The target is a DUF4926 domain-containing protein from a Chloroflexia bacterium.

Target sequence: MHEYDIVEVTSDHPELAPGLTSGTRGVIVDLPANSSVAAVEFALSGDIDVFLLDVGQLRPVNASNRQGFDISQD

Starting nanobody, numbered sequentially like the target: QVQLVESGGGLVQAGGSLRLSCAASGSTFTISFEGWYRQAPGKERELVAAITKRGGQTYYADSVKGRFTISRDNAKNTVYLQMNSLKPEDTAVYYCAAYRSGRRGMYWGQGTQVTVSS

Computed backbone of the complex, before any changes:
């Protein structure tokens, strides 16, 4: 996994957000070399937020499975 | 679009304390993640502590757990790093960084030197 990879969570995280369920896709925005924790950005119910997640709870998504995913704003 | 200004660095003896501040200005509403990073001479930059806007998650590197505390004052748009029980190994340039959501990018402060003498 690298910064700006598209990933999906492999379990539910209701303690972070109710919409953050297994299979939810996000973008890695920081992946520190000294830690197994990544900062991942998600678009959930009209909000764009960053959560800290263990890399072991993330799975890479290949480019063909990105359909409908876009969280860029300005 | 976001400017970060760090302060609070300096020279301190081992066992002492410092409080770093990172004041943000500009498009601060879009900040969703903030972190303190450090880089010692000859070493790679490492994440020391981080805080998220939603959920209030915090992260600490193992080397600083129990000694450092990150916090945010939203009214002042300022993030703090309280550093207690400082060790010579904590000597580094400390950088504040903030991420603007929607992949608008990571913004960095200028760095502040922390030197811990034995």
């Amino acid at each position: 996994m690298h910064e700006y990879d598209i990933v999906e969570v492999t379990s539910d995280h209701p303690e972070l957000a109710p919409g953050l369920t297994s299979g939810t896709r996000g973008v890695i925005v920081d992946l520190p070399a000294n830690s197994s924790v990544a900062a991942v950005e998600f678009a959930l119910s009209g909000d764009i937020d960053v959560f800290l997640l263990d890399v072991g709870q993330l799975r890479p998504v290949n480019a063909s499975n990105r359909q409908g995913f876009d969280i860029s704003q300005d | 679009q976001v400017q970060l200004v760090e302060s609070g660095g300096g020279l301190v003896q081992a066992g002492g304390s410092l409080r770093l501040s990172c004041a943000a200005s500009g498009s601060t509403f879009t900040i969703s993640f903030e972190g303190w990073y450090r880089q010692a001479p000859g070493k790679e930059r490492e994440l020391v502590a981080a805080i998220t806007k939603r959920g209030g998650q915090t992260y600490y590197a193992d080397s600083v757990k129990g000694r450092f505390t990150i916090s945010r004052d939203n009214a002042k748009n300022t993030v703090y790093l309280q550093m207690n029980s400082l060790k010579p190994e904590d000597t580094a340039v400390y950088y504040c960084a903030a991420y603007r959501s929607g992949r608008r990018g990571m913004y960095w402060g200028q760095g502040t030197q922390v030197t811990v003498s034995s």

All structures and binding effects here are model predictions, and experiments might show something different.

## Variant 1: F33Y

The replacement F33Y, in the binder's CDR1, ranks higher than the starting design. F33 rests against the target's A39, V50 and L52. Tyrosine keeps the ring on A39 and V50, gives up the close contact with L52, and reaches the target's D30, to which it donates a hydrogen bond. It plausibly suits this spot because a hydrophobic patch lies next to a carboxylate, and one side chain can serve both.

Other contacts move too. The binder's R104 and G105 engage the target's Y4, while binder Y59 loses its hydrogen bond to target S35 and binder M106 draws away from D30. The design carrying Y33 becomes the reference, the running best against which the next variant is compared.

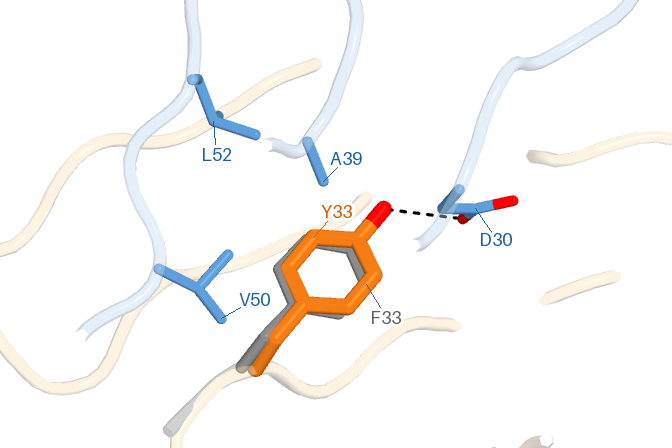
F33Y beside target residues D30, A39, V50 and L52, with the old side chain in gray, the new one in orange and the target's residues in blue. Dashes in these pictures mark polar contacts in a single prediction; the text follows the consensus of the predictions, so the two can differ.

## Variant 2: Q57L

In CDR2, Q57L is predicted to destabilize the complex. Q57 lies along the target's L16, F51 and L52 and hydrogen bonds to the backbone of L52. Leucine might seem a natural match for such nonpolar neighbors, but it only grazes L16 and F51, and its side chain cannot bond to the backbone. Glutamine's reach and amide tip probably both matter. New contacts between the binder's framework residues E46 and L47 and the target's N34 do not make up the difference, and Q57 stays.

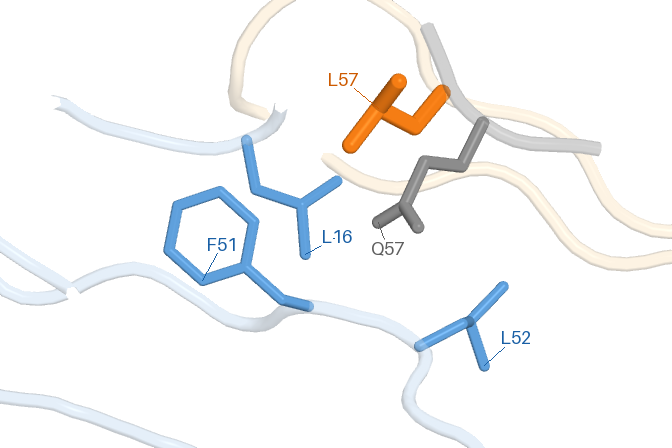
Q57L with the target's L16, F51 and L52.

## Variant 3: Y33L

Y33L ranks lower than the reference. The binder's tyrosine covers the target's D30, A39 and V50 and hydrogen bonds to D30, whereas leucine makes only glancing contact with these residues and L52. A shorter, branched side chain apparently cannot fill the space of the ring. Packing and the hydrogen bond disappear together, so this variant cannot say which loss costs more. Y33 is retained.

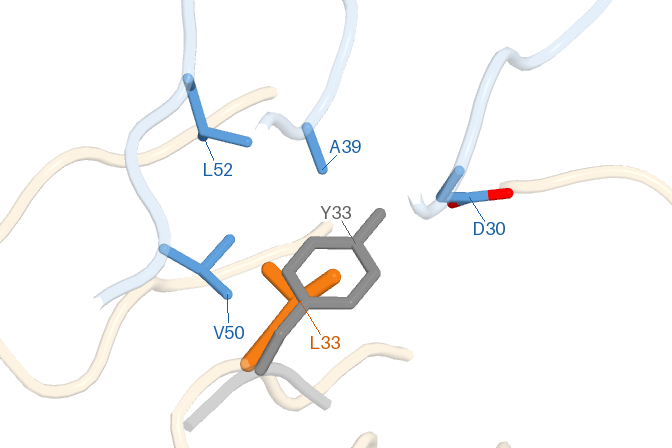
Y33L among target residues D30, A39, V50 and L52.

## Variant 4: Y99T

With Y99T, in CDR3, the ranking is essentially unchanged. Y99 touches the target's V29, E41 and V50 and forms a hydrogen bond with E41. The much smaller threonine keeps only V29. The contacts do not explain why so much can go at no evident cost, and the result is a warning that a well-connected residue need not be an essential one. The reference keeps Y99.

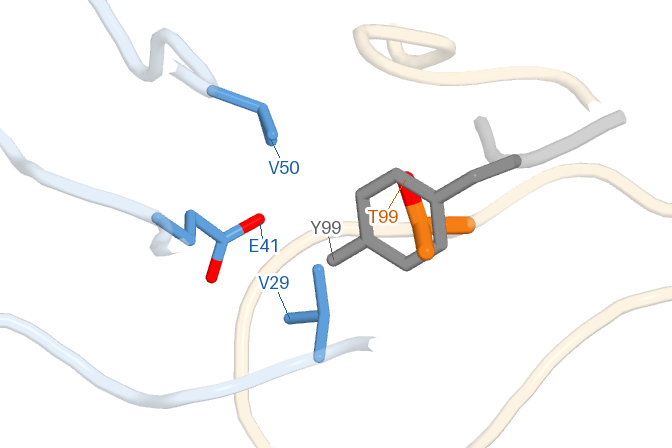
Y99T near the target's V29, E41 and V50.

## Variant 5: G102T

The CDR3 replacement G102T has no clear effect on the predicted stability of the complex. The backbone of G102 hydrogen bonds to the target's E41, while threonine makes no lasting contact with the target. The binder's R104 and G105 also let go of the target's Y4. Threonine allows fewer backbone conformations than glycine and may shift the loop, but the contacts it displaces seem to contribute little. It is not carried forward.

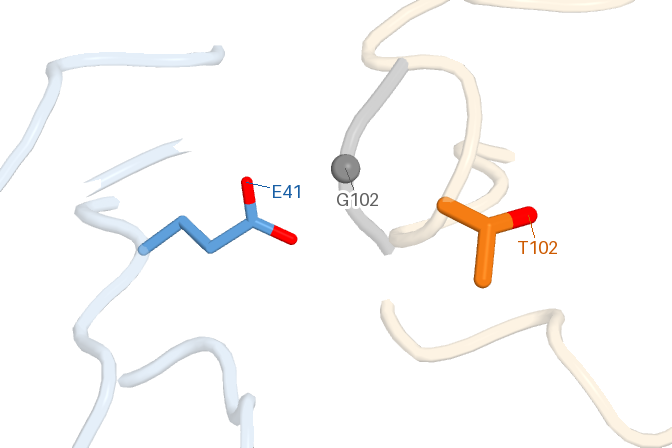
G102T next to the target's E41.

## Variant 6: G102L

G102L, at the same binder position, ranks level with the reference. Leucine replaces glycine's backbone hydrogen bond to the target's E41 with side-chain contacts to Y4, V27 and E41. Again the binder's R104 and G105 lose their hold on Y4. The gains could be offsetting the losses, but threonine fares just as well without any gains, so the simpler inference is that this stretch of loop has little influence on the ranking. G102 remains.

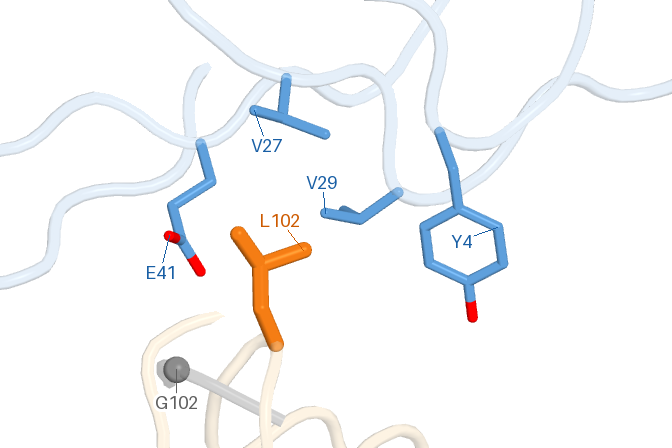
G102L with target residues Y4, V27, V29 and E41.

## Variant 7: T58R

Introducing T58R in CDR2 leaves the ranking about where it was. Threonine and arginine both just brush the target's L52, and the new positive charge finds no acidic partner on the target. The neighboring binder residue Y59 regains its hydrogen bond to the target's S35, with no evident benefit. Position 58 appears to be peripheral, and the reference is unchanged.

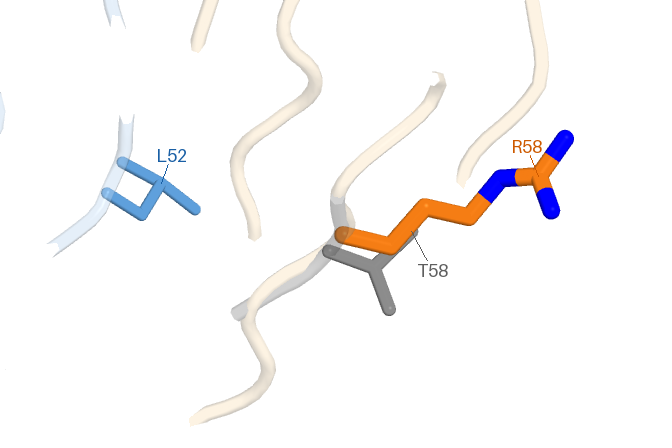
T58R beside the target's L52.

## Variant 8: S101A

S101A, in CDR3, is predicted neither to stabilize nor to destabilize the complex appreciably. In the reference, S101 sits against the target's I48 and hydrogen bonds to its backbone. Alanine preserves the contact but lacks the hydroxyl needed for the bond. A hydrogen bond that water can readily replace often adds little, which may be the case here. Serine stays.

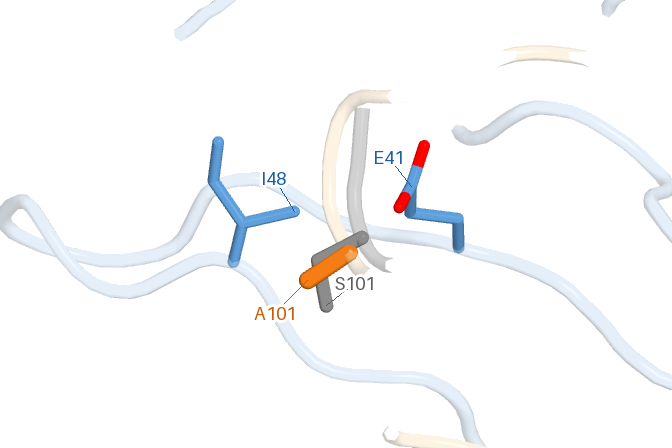
S101A near the target's E41 and I48.

## Variant 9: M106L

The complex is predicted to be more stable with M106L, toward the end of CDR3. Neither side chain engages the target much: methionine skims Y4, and leucine skims V29 and D30. Elsewhere, the binder's Y59 trades its packing against target S35 for a hydrogen bond, and binder G102 loses its backbone bond to target E41.

These contacts do not account for the gain. Leucine is less flexible than methionine and might help settle the loop, though that is conjecture. L106 joins Y33 in the new reference.

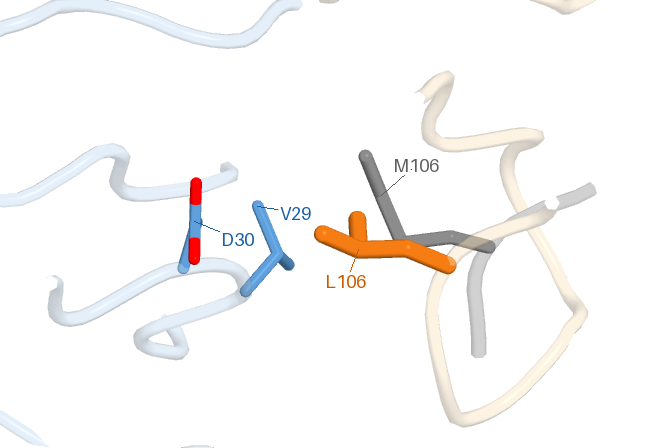
M106L with the target's V29 and D30.

## Variant 10: T58L

T58L ranks about the same as the updated reference. Like the threonine it replaces in CDR2, leucine has only a faint contact with the target's L52. With neither a charged nor a hydrophobic replacement making a difference, this side chain probably has too little access to the target for its chemistry to count. T58 is kept.

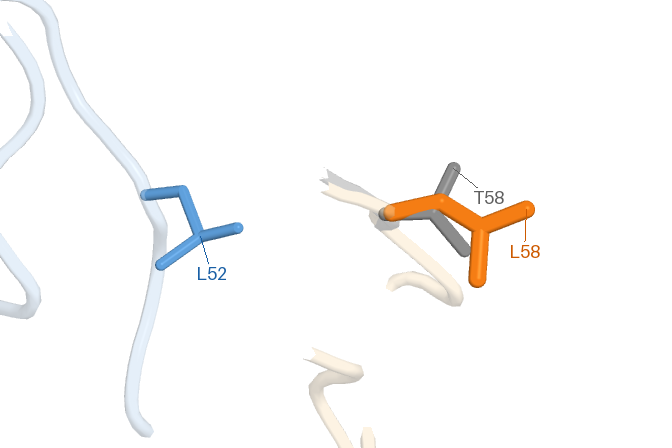
T58L alongside the target's L52.

## Variant 11: R54Q

Replacing the CDR2 arginine in R54Q produces no clear shift in rank. R54 forms salt bridges with the target's D47 and D49 and lies against D49. Glutamine gives up the charge pairing but stays in contact with D49 and also meets F51. Salt bridges on a protein surface must repay the cost of removing water from their charges, so their net value can be small. The F51 contact may also compensate. The reference retains R54.

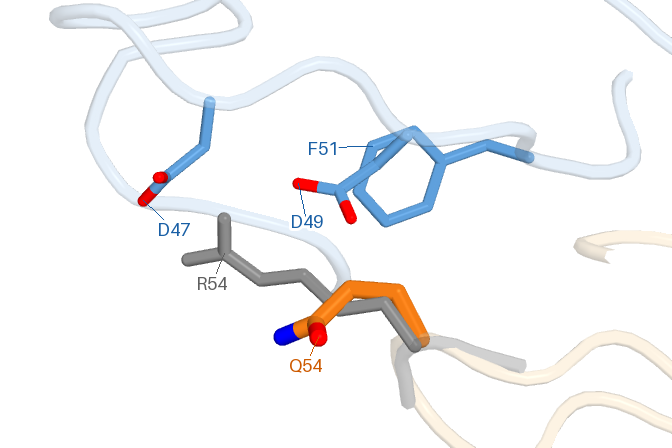
R54Q with target residues D47, D49 and F51.

## Variant 12: G55I

G55I, at the next position in CDR2, ranks higher. Glycine has no side chain and makes no sustained contact with the target. Isoleucine settles against the target's L16 and F51, on the same nonpolar patch that the binder's Q57 touches, and no other contact is lost. The likely benefit is that more hydrophobic surface is buried while the existing interface stays intact. I55 is carried into the reference, together with Y33 and L106.

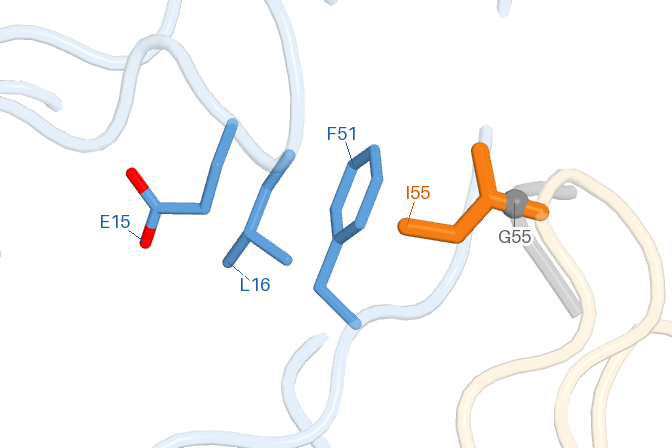
G55I beside the target's E15, L16 and F51.

## Variant 13: S32T

For S32T, in CDR1, the predicted stability is about that of the reference. Serine and threonine both lean on the target's V50, and the extra methyl group reaches no new partner. The position seems to accept either small hydroxyl-bearing residue, and S32 stays.

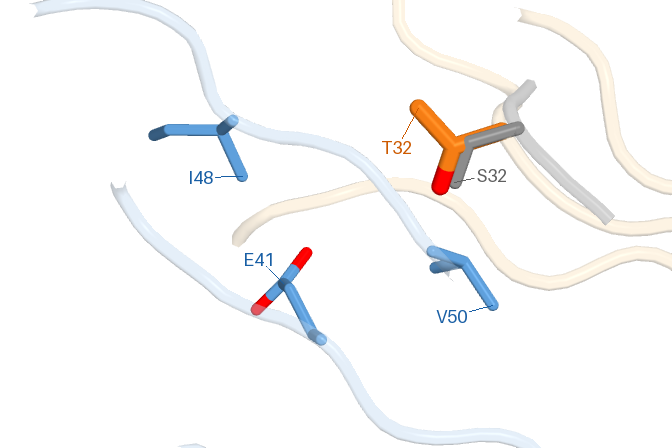
S32T near target residues E41, I48 and V50.

## Variant 14: Y33P

Y33P is predicted to destabilize the complex. In the current reference, Y33 spans the target's D30, A39, V50 and L52 and hydrogen bonds to D30. Proline keeps the hydrophobic partners but loses D30 entirely. The binder's S32 and T52 also come away from V50, while binder L106 moves against D30 without rescuing the variant. Proline's constrained backbone may disturb its neighbors, and like leucine it has no way to donate a hydrogen bond to the carboxylate. Tyrosine is retained.

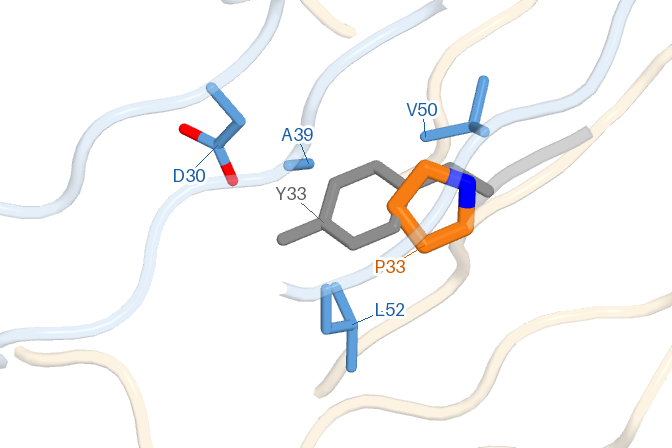
Y33P among the target's D30, A39, V50 and L52.

## Variant 15: Y33F

Y33F restores the original CDR1 residue and ranks lower than the reference. Phenylalanine touches the same target residues as tyrosine, namely D30, A39, V50 and L52, but cannot hydrogen bond to D30. The binder's T52 also loses contact with V50.

This is the cleanest test of position 33, because the side chains differ only by a hydroxyl. Tyrosine outranks phenylalanine both in the starting design and here, which supports the inference that the bond to D30 adds something the ring alone cannot. Y33 stays.

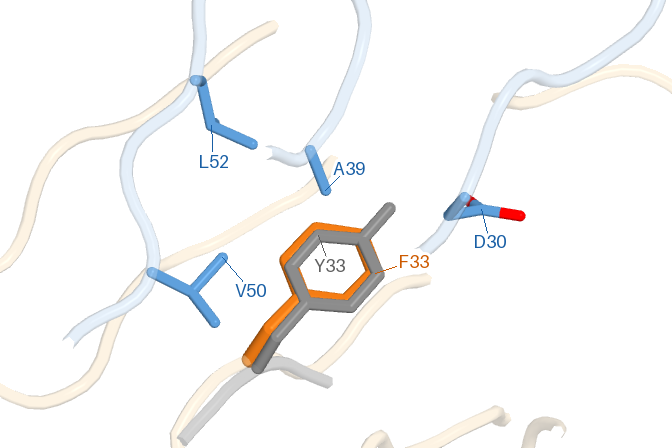
Y33F with target residues D30, A39, V50 and L52.

## Variant 16: T52M

The CDR2 replacement T52M ranks far lower. The binder's compact T52 nestles against the target's V50, F51 and L52, whereas methionine reaches only L52. Around it, binder Q57 loses its packing against target L52, binder Y59 moves onto that leucine, and binder L106 meets target D30.

A longer side chain making fewer contacts suggests that it does not fit the space threonine occupies and disturbs its neighbors. Shape seems to matter more here than added hydrophobicity. The reference keeps T52.

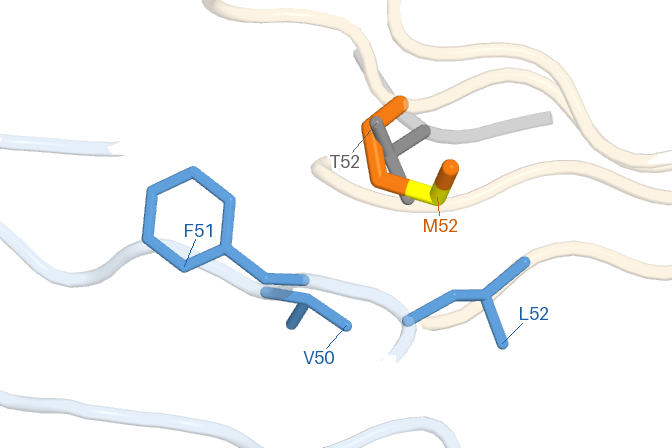
T52M against the target's V50, F51 and L52.

## Variant 17: Y59Q

Y59Q, also in CDR2, is predicted to stabilize the complex. In the reference, Y59 rests only on the target's V37. Glutamine keeps that contact, adds one with L52 and hydrogen bonds to S35. Tyrosine's own bond to S35 comes and goes in earlier designs, and its return with T58R brings no gain, so that bond is unlikely to be the whole explanation. The slimmer, more flexible glutamine may be better able to reach S35 while also lying against both hydrophobic residues. Q59 is carried forward.

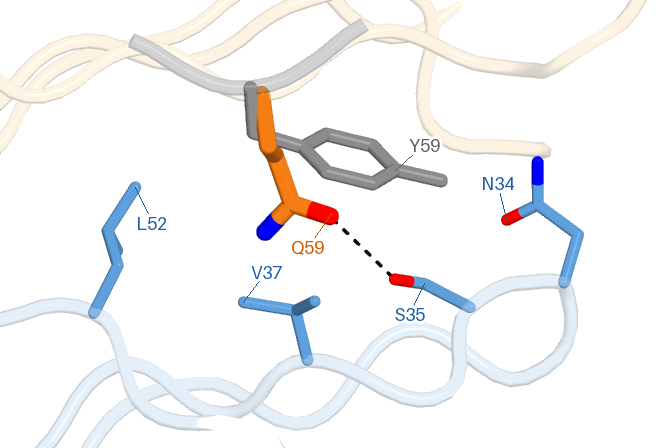
Y59Q with the target's N34, S35, V37 and L52.

## The final design

The best design overall combines F33Y, G55I, Y59Q and M106L. It ranks far higher than the starting nanobody, and its interface is predicted with confidence.

Final sequence: QVQLVESGGGLVQAGGSLRLSCAASGSTFTISYEGWYRQAPGKERELVAAITKRIGQTQYADSVKGRFTISRDNAKNTVYLQMNSLKPEDTAVYYCAAYRSGRRGLYWGQGTQVTVSS

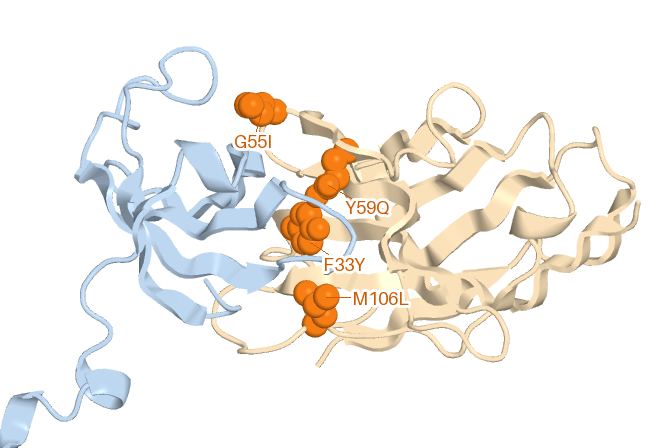
The whole final complex, with the target in pale blue, the binder in pale orange and the side chains that differ from the start as orange spheres.

## What this target wants from a binder

The predictions favor a binder that closely covers the target's hydrophobic strand residues V37, A39, V50, F51 and L52, along with the loop residue L16, and supplies polar partners at D30, S35 and the L52 backbone. Binder positions 33, 52 and 57 appear to carry the interface. Position 33 does best with tyrosine, whose ring covers the nonpolar surface while its hydroxyl bonds to D30. Position 52 favors the compact threonine, and position 57 favors glutamine, which combines packing with a backbone hydrogen bond.

Around this core, the models favor a hydrophobic side chain such as isoleucine at binder position 55, facing the target's L16 and F51, and glutamine at 59, linking S35 with V37 and L52. Leucine is preferred to methionine at 106, for reasons the contacts leave open. The binder's framework residues Y37 and L47 also meet the target, at D30 and at P32 and N34 respectively, but their importance is untested.

Binder positions 32, 54, 58, 99, 101 and 102 tolerate the replacements tried one at a time, even where salt bridges or hydrogen bonds are lost. The predictions argue against removing the hydroxyl or ring at 33, exchanging the amide at 57 for leucine and, most strongly, putting a long side chain such as methionine at 52. Added hydrophobicity is favored where it covers free nonpolar surface on the target, and disfavored where it displaces a residue that already fits closely.